The surface the binder covers combines a largely hydrophobic helix near the target's N-terminus, a loop leading into a second helical stretch, and a patch of β-strands. The target is a putative beta-lactamase-inhibitor-like PepSY-like domain-containing protein, and the binder is an 82-residue helical minibinder. All structures and effects described here are a structural model's predictions, plausible but never measured.

Target sequence: MKKRCYSICVILWVLITTLSATSPTTFHIALKKIYPHATNVSWSQQGNYYVASFTQNGFEKEVWMNGNAQWVMTNTDLQTTDQLTPNVYNDFTLSPYAMWTATNVNLIEFPKRITLYVITVNLNNSSATKQLFYTLNGRLLQTRDVSYINPTLSPGIFEF

Starting binder: DEDDELEKALLELFRIAYRRIRREEKREGFSESEFDFFARVSLREVFRALFAILGLSEEEFEERFDYYMRRAKEEAEAEEER

Folding the sequences together gives this model.
């Protein structure tokens, strides 16, 4: 009787801890606090991160959260240079990459760091592809050569 | 036999845990896709630990987890259609 009761209590304890481990409610509430109008959200796991994907105002967003449902980064696919601030657009058009094709633009937002643009540029449909990391006020902070590597913009890329 | 009783107990635990998470989805307005993702994440690690406590191998867990999840989902869907 004690062993059977103990086994049942262990089983119930495991079920109770299921509700507190990786709670769907925690992540859903965290997302809704940042993006209350997000709909048709799909989730994936990338390493130790949980990523919410959805479209808002015609732009695809990826919201990166750590295992504690804390917001780490949002990547918005702006697609083209149309959404760049005038200062960034002006610097880009005067840069060495002005004759390269801008194939994509991403907006990267953080809870406690400055917002960045990432402009992906390709030379003449070659394999030569770079990511240009801009502040919103037009300062080019860094370039990343992605010609032969995975171009994914994960949180670790921005720890420079 | 004892293995049949254990399987019945495990299926019931999966069903209870799944129904608990599904009630939370209805309260919070989860999509089916959100629910499916987090239900599997939540239950995989906890039931992996349960199998280890019961002395069942990791191989047994991997062979059975998808089946138990499917059975729990089917039962929950059938209850909602009634």

Each mutant carries substitutions in the binder and is compared with the incumbent, the best design so far. The first incumbent is the starting binder, which has no reliable placement on the target.

In the E34S+F37W mutant, predicted recognition of the target is poorer. Both positions lie in the binder's second helix, where an acid becomes a small polar residue and an aromatic ring grows. Neither design docks convincingly, so contacts cannot explain the loss. The incumbent stays.

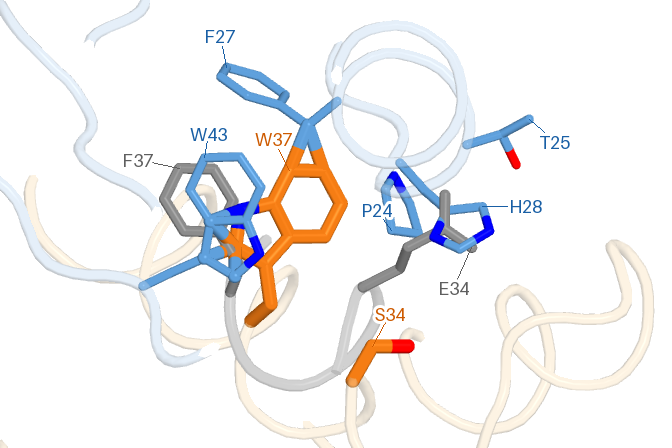
E34S+F37W near target P24, F27, H28 and W43, with the old binder laid onto the new pose, old side chains gray, new ones orange and target residues blue. These views use one predicted model apiece and draw its polar contacts as dashes; the description keeps to bonds found in a majority of the models.

There is reason to expect that A17L+E28D makes binding neither stronger nor weaker. It enlarges a side chain in the binder's first helix and shortens an acid in the following loop. The placement remains uncertain, so we learn little about either site, and the pair is not kept.

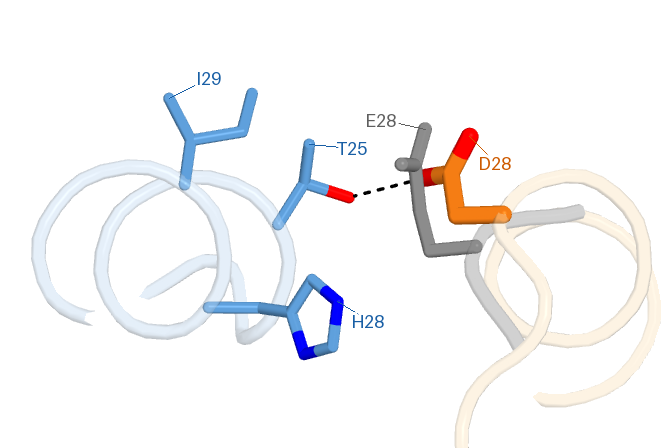
E28D with target T25, H28 and I29.

The predicted binding verdict on S33K is an improvement. The binder now has a credible pose, in which the lysine, on its second helix, brushes target V41 and S42. A long, flexible side chain may reach strand residues that serine cannot, though so light a touch hardly explains the whole change. This mutant becomes the incumbent.

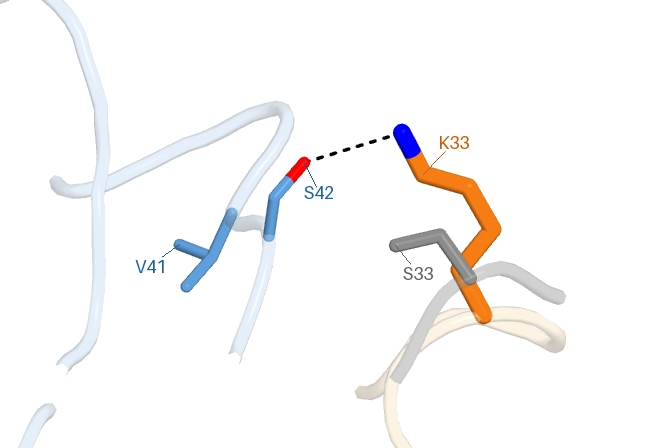
S33K with target V41 and S42.

Applied to the incumbent, A17V is predicted to disfavor binding. The binder's alanine, in the first helix, grazes target L15, and with valine the pose becomes unreliable again. Valine branches at its β-carbon, which may crowd the interface or weaken the helix. Alanine stays.

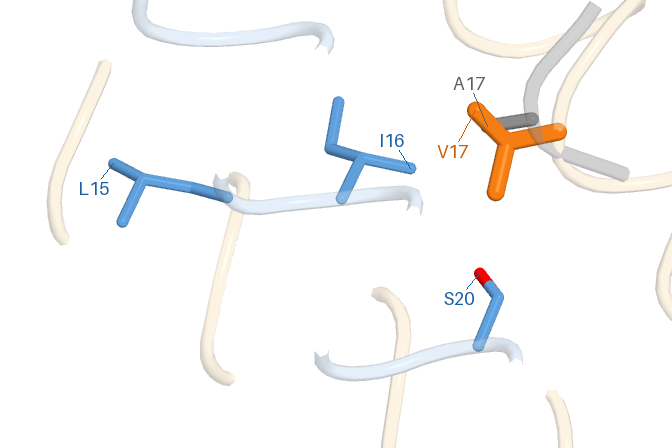
A17V with target L15, I16 and S20.

Here is what I21V does in the model: it lowers affinity. One turn further along the binder's helix, isoleucine rests against target L19, while the valine mutant has no dependable pose. Only a methyl group is removed, which suggests that this hydrophobic contact needs the longer side chain. We keep isoleucine.

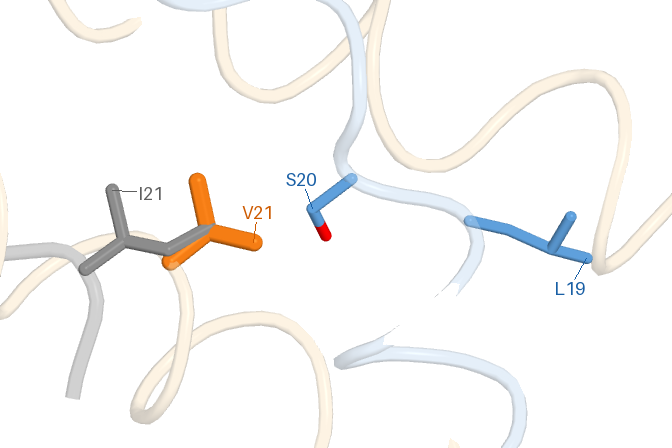
I21V with target L19 and S20.

As for I16L+F30M, the binder is predicted to bind far better. In its first helix, leucine meets target I11, where isoleucine had no lasting contact. In its loop, methionine lies against target P24 and H28, as phenylalanine did. Elsewhere, binder E25 and E45 gain hydrogen bonds to the backbone of target T25 and T22, respectively, and binder R27 settles against target T25.

Leucine suits a helix better than isoleucine, and flexible methionine may let the loop seat more closely, but we cannot divide the credit. Both substitutions are carried forward.

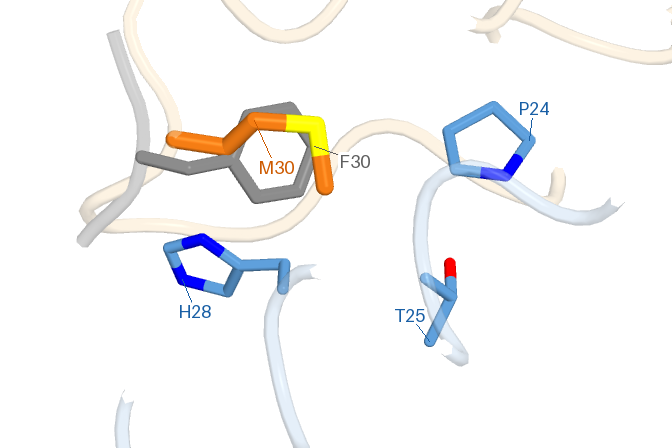
F30M with target P24, T25 and H28.

In the L50V+E80A mutant, predicted recognition is better. The pose shifts, and binder position 50, in the second helix, trades target W13 for L12 and I16. Binder L13 moves from target V10 and I11 to L12 and W13, binder E2 reaches target M1, and binder R20 leaves target L15.

The smaller valine may let the hydrophobic helices mesh differently. Position 80, in the binder's third helix, has no steady contact either way, but an indirect effect remains possible. This pair gives the new incumbent.

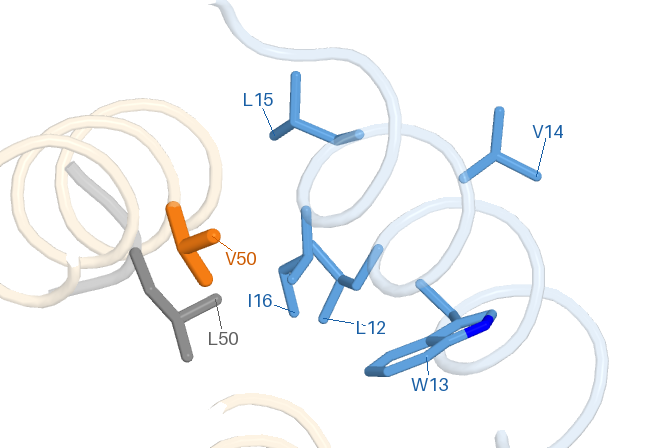
L50V with target L12, W13, V14, L15 and I16.

There is reason to expect that F35I+S42Y makes binding weaker. Both sit in the binder's second helix. Position 35 loses a glancing contact with target P24, and position 42 exchanges a hydrogen bond to the target's T22 backbone for packing against T22 and P24. The pose shifts, and binder E25 loses its bond to target S23. Tyrosine keeps a hydroxyl, but probably holds it too far out to replace serine's. The incumbent stands.

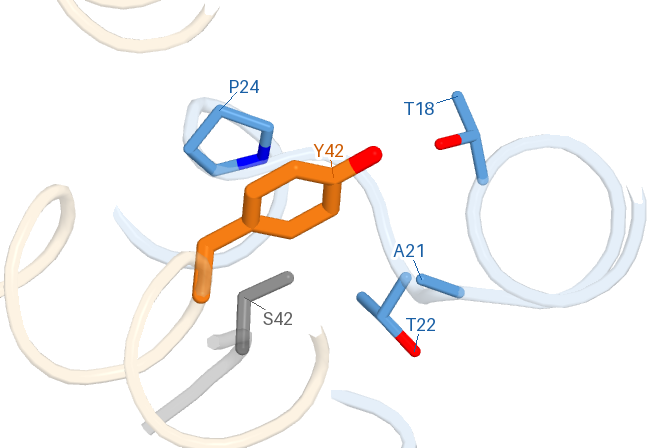
S42Y with target T18, A21, T22 and P24.

For V41I+S42Y, the predicted verdict is much worse binding. Binder V41 touches target T22 and Y50, whereas isoleucine keeps only Y50. The neighboring tyrosine again lacks serine's backbone bond and now leans on target A21. Binder L13, L16 and R20 all lose target W13. Extra bulk beside the target's loop may unseat distant contacts, and the pair is dropped.

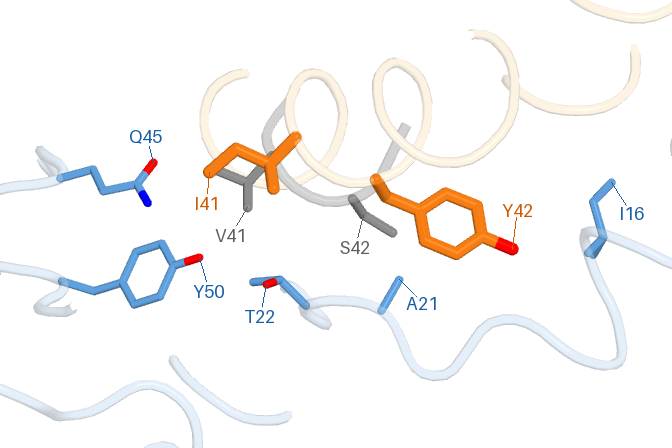
V41I+S42Y with target I16, A21, T22, Q45 and Y50.

Applied to the incumbent, R20Y is predicted to disfavor binding strongly. From the binder's first helix, arginine lies along target W13 and T17. Tyrosine meets target L19 instead, the pose shifts, and binder L13 loses target L12 and W13. Arginine's long chain and flat charged tip can fit against tryptophan in a way that a stiffer ring apparently cannot here. Arginine stays.

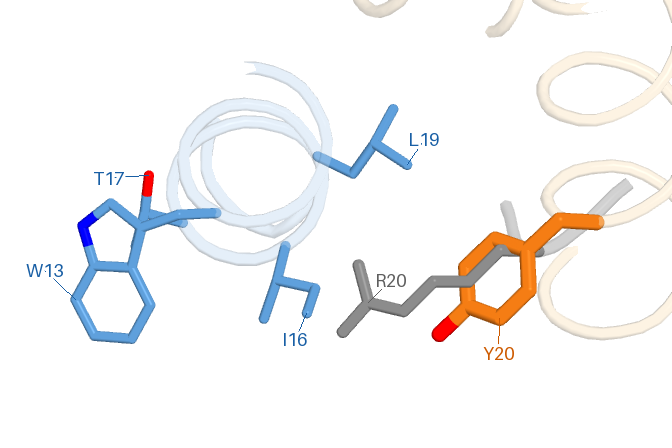
R20Y with target W13, I16, T17 and L19.

What F37G does to predicted affinity is to lower it sharply. The phenylalanine in the binder's second helix covers target W43, S44, Q45 and Y50, while glycine merely skims W43. Binder V41 and E45 pick up strand contacts, but binder K33 loses a hydrogen bond to target S42. The ring appears to anchor the binder on the strands, and glycine may also loosen the helix. The substitution is discarded.

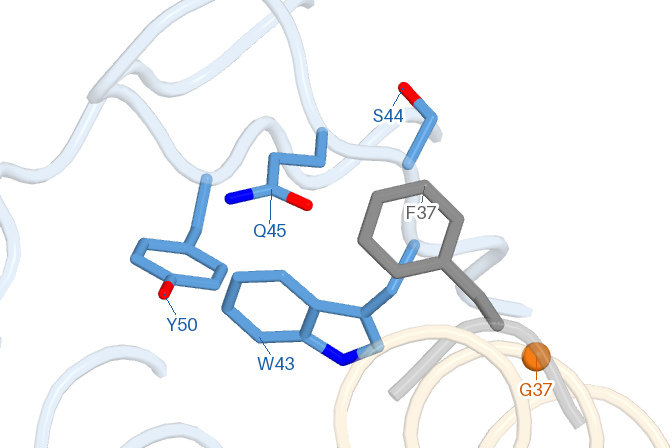
F37G with target W43, S44, Q45 and Y50.

As for L13I, the binder ends up binding far worse in the model. Leucine, in the first helix, nestles among target L12, W13 and I16, whereas isoleucine reaches only target I11. Binder R20 also loses target W13, and binder I21 swaps target P24 for L19. The two side chains are isomers, so shape probably matters here more than hydrophobicity alone. Leucine remains.

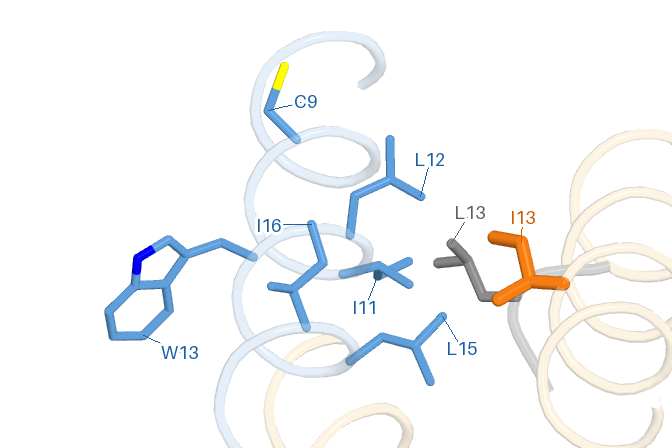
L13I with target C9, I11, L12, W13, L15 and I16.

In the S42Y+A72G mutant, predicted recognition is far poorer. Once more, the serine's bond to the target's T22 backbone gives way to a tyrosine against target A21. Binder position 72 stays clear of the target, although glycine could destabilize the third helix. S42Y never appears alone, but its losses with three different partners suggest that this site prefers a small hydrogen-bond donor. The incumbent is unchanged.

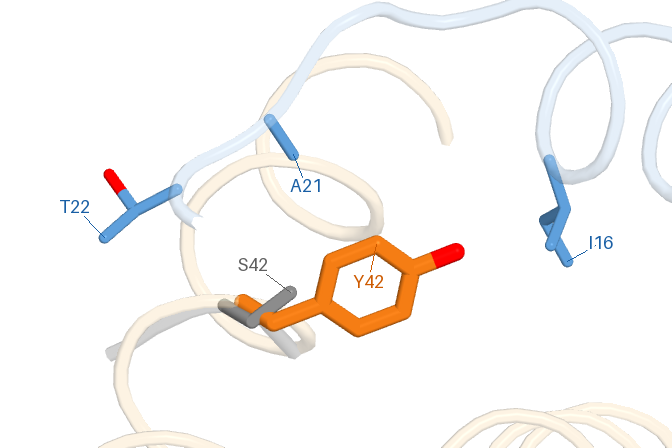
S42Y with target I16, A21 and T22.

We have reason to expect that E25G+V46I weakens binding. Binder E25, late in the first helix, hydrogen-bonds to target S23 and T25 and touches P24, while glycine retains only a faint contact with T25. In the binder's second helix, position 46 moves from target I16 and L19 to T18 and L19. Losing the polar network is a plausible cause, but the larger isoleucine may contribute. Neither is kept.

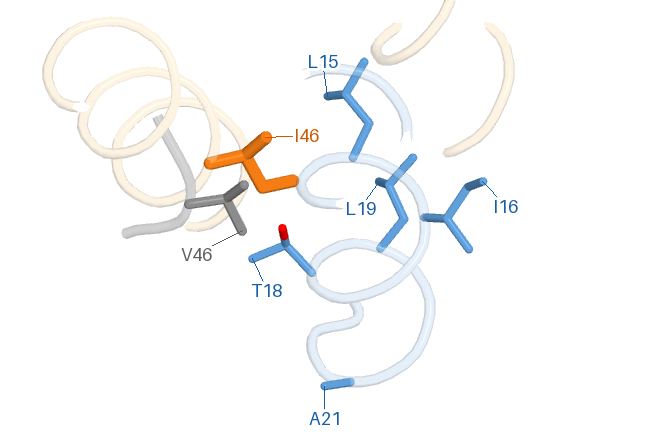
V46I with target L15, I16, T18, L19 and A21.

On E12A+E28A, the predicted verdict is much worse binding. Binder position 12, in the first helix, has no steady contact before or after. In the binder's loop, E28 only grazes target H28, while alanine touches target T25 and bonds to H28 through its backbone. These local changes do not explain the loss. Binder L16 and R20 let go of target W13, so removing the charges may act indirectly. Both glutamates stay.

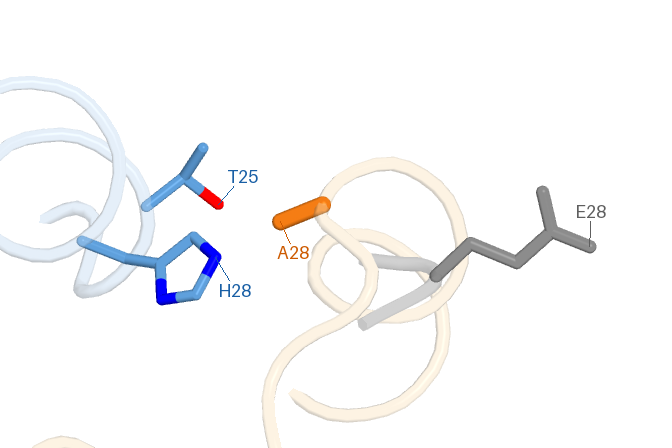
E28A with target T25 and H28, the old binder laid onto the new pose.

Applied to the incumbent, R27A+E45R is expected to disfavor binding heavily. The binder's loop arginine rests on target T25, whereas alanine only brushes T25 and H28. In the binder's second helix, E45 hydrogen-bonds to target T22, including its backbone, but arginine simply lies against target A21. A carboxylate accepts hydrogen bonds while arginine donates them, which may explain part of the loss. The pair is set aside.

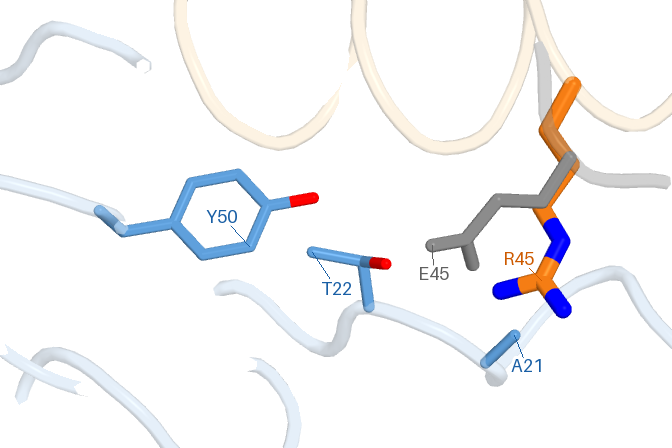
E45R with target A21, T22 and Y50.

Here is what A17L+V50L does to predicted affinity: it lowers it greatly. Binder position 17 trades light contacts with target W13 and I16 for one with L15, and position 50 leaves target L12 and I16 for V14. The pose shifts, and binder L13, L16 and R20 lose target W13. Added bulk may spoil the fit between helices. A17L was part of a neutral pair earlier, but without a reliable pose, so either substitution could be responsible. The incumbent holds.

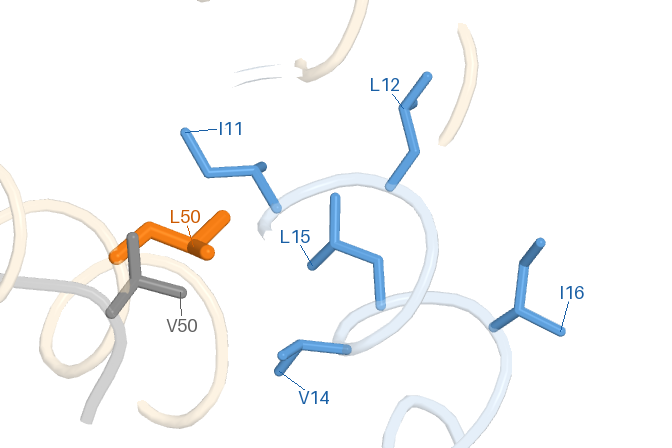
V50L with target I11, L12, V14, L15 and I16.

The best design overall is therefore the seventh mutant, which carries I16L+F30M+S33K+L50V+E80A relative to the start. It has a confidently modelled interface and is predicted to bind far better than the starting binder.

Final binder: DEDDELEKALLELFRLAYRRIRREEKREGMSEKEFDFFARVSLREVFRAVFAILGLSEEEFEERFDYYMRRAKEEAEAEAER

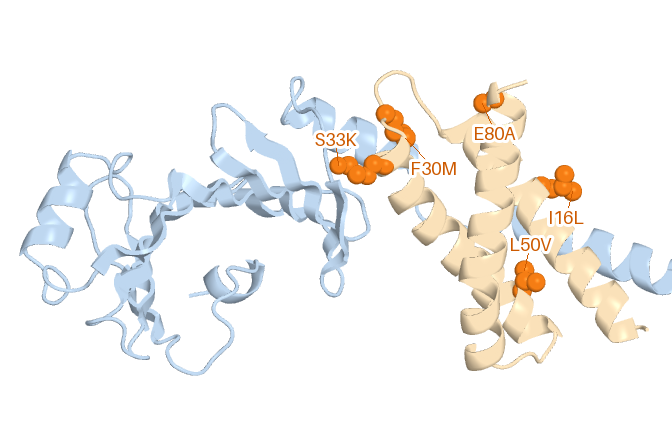
The final complex, with the target pale blue, the binder pale orange and side chains that differ from the start as orange spheres.

What does this target want? Along its hydrophobic helix, around L12, W13 and I16, the predictions favor closely fitted side chains: binder L13, L16, V46 and V50, with R20 against the tryptophan and a small alanine at 17. Binder F47, I53 and L54 extend this patch, though they were never varied.

At target T22 through H28, the predictions favor polar partners: glutamates at binder positions 25 and 45 and a small serine at 42, with I21, R27 and M30 packing alongside. On the strands, they favor an aromatic ring at binder position 37 and a lysine at 33 that reaches target S42. Binder E34 bonds to target H28 and W43, while binder F38 and V41 bridge the loop and strands.

The changes to avoid, on these predictions, are β-branching at binder positions 13 and 17, shortening I21, tyrosine at 20 and stripping the ring from 37. Less certainly, because they come in pairs, avoid bulk at 41, 42 or 50 and the loss of glutamate at 12, 25, 28 or 45. Many of the weaker mutants give up contact with target W13, and the new contacts they make elsewhere do not appear to compensate.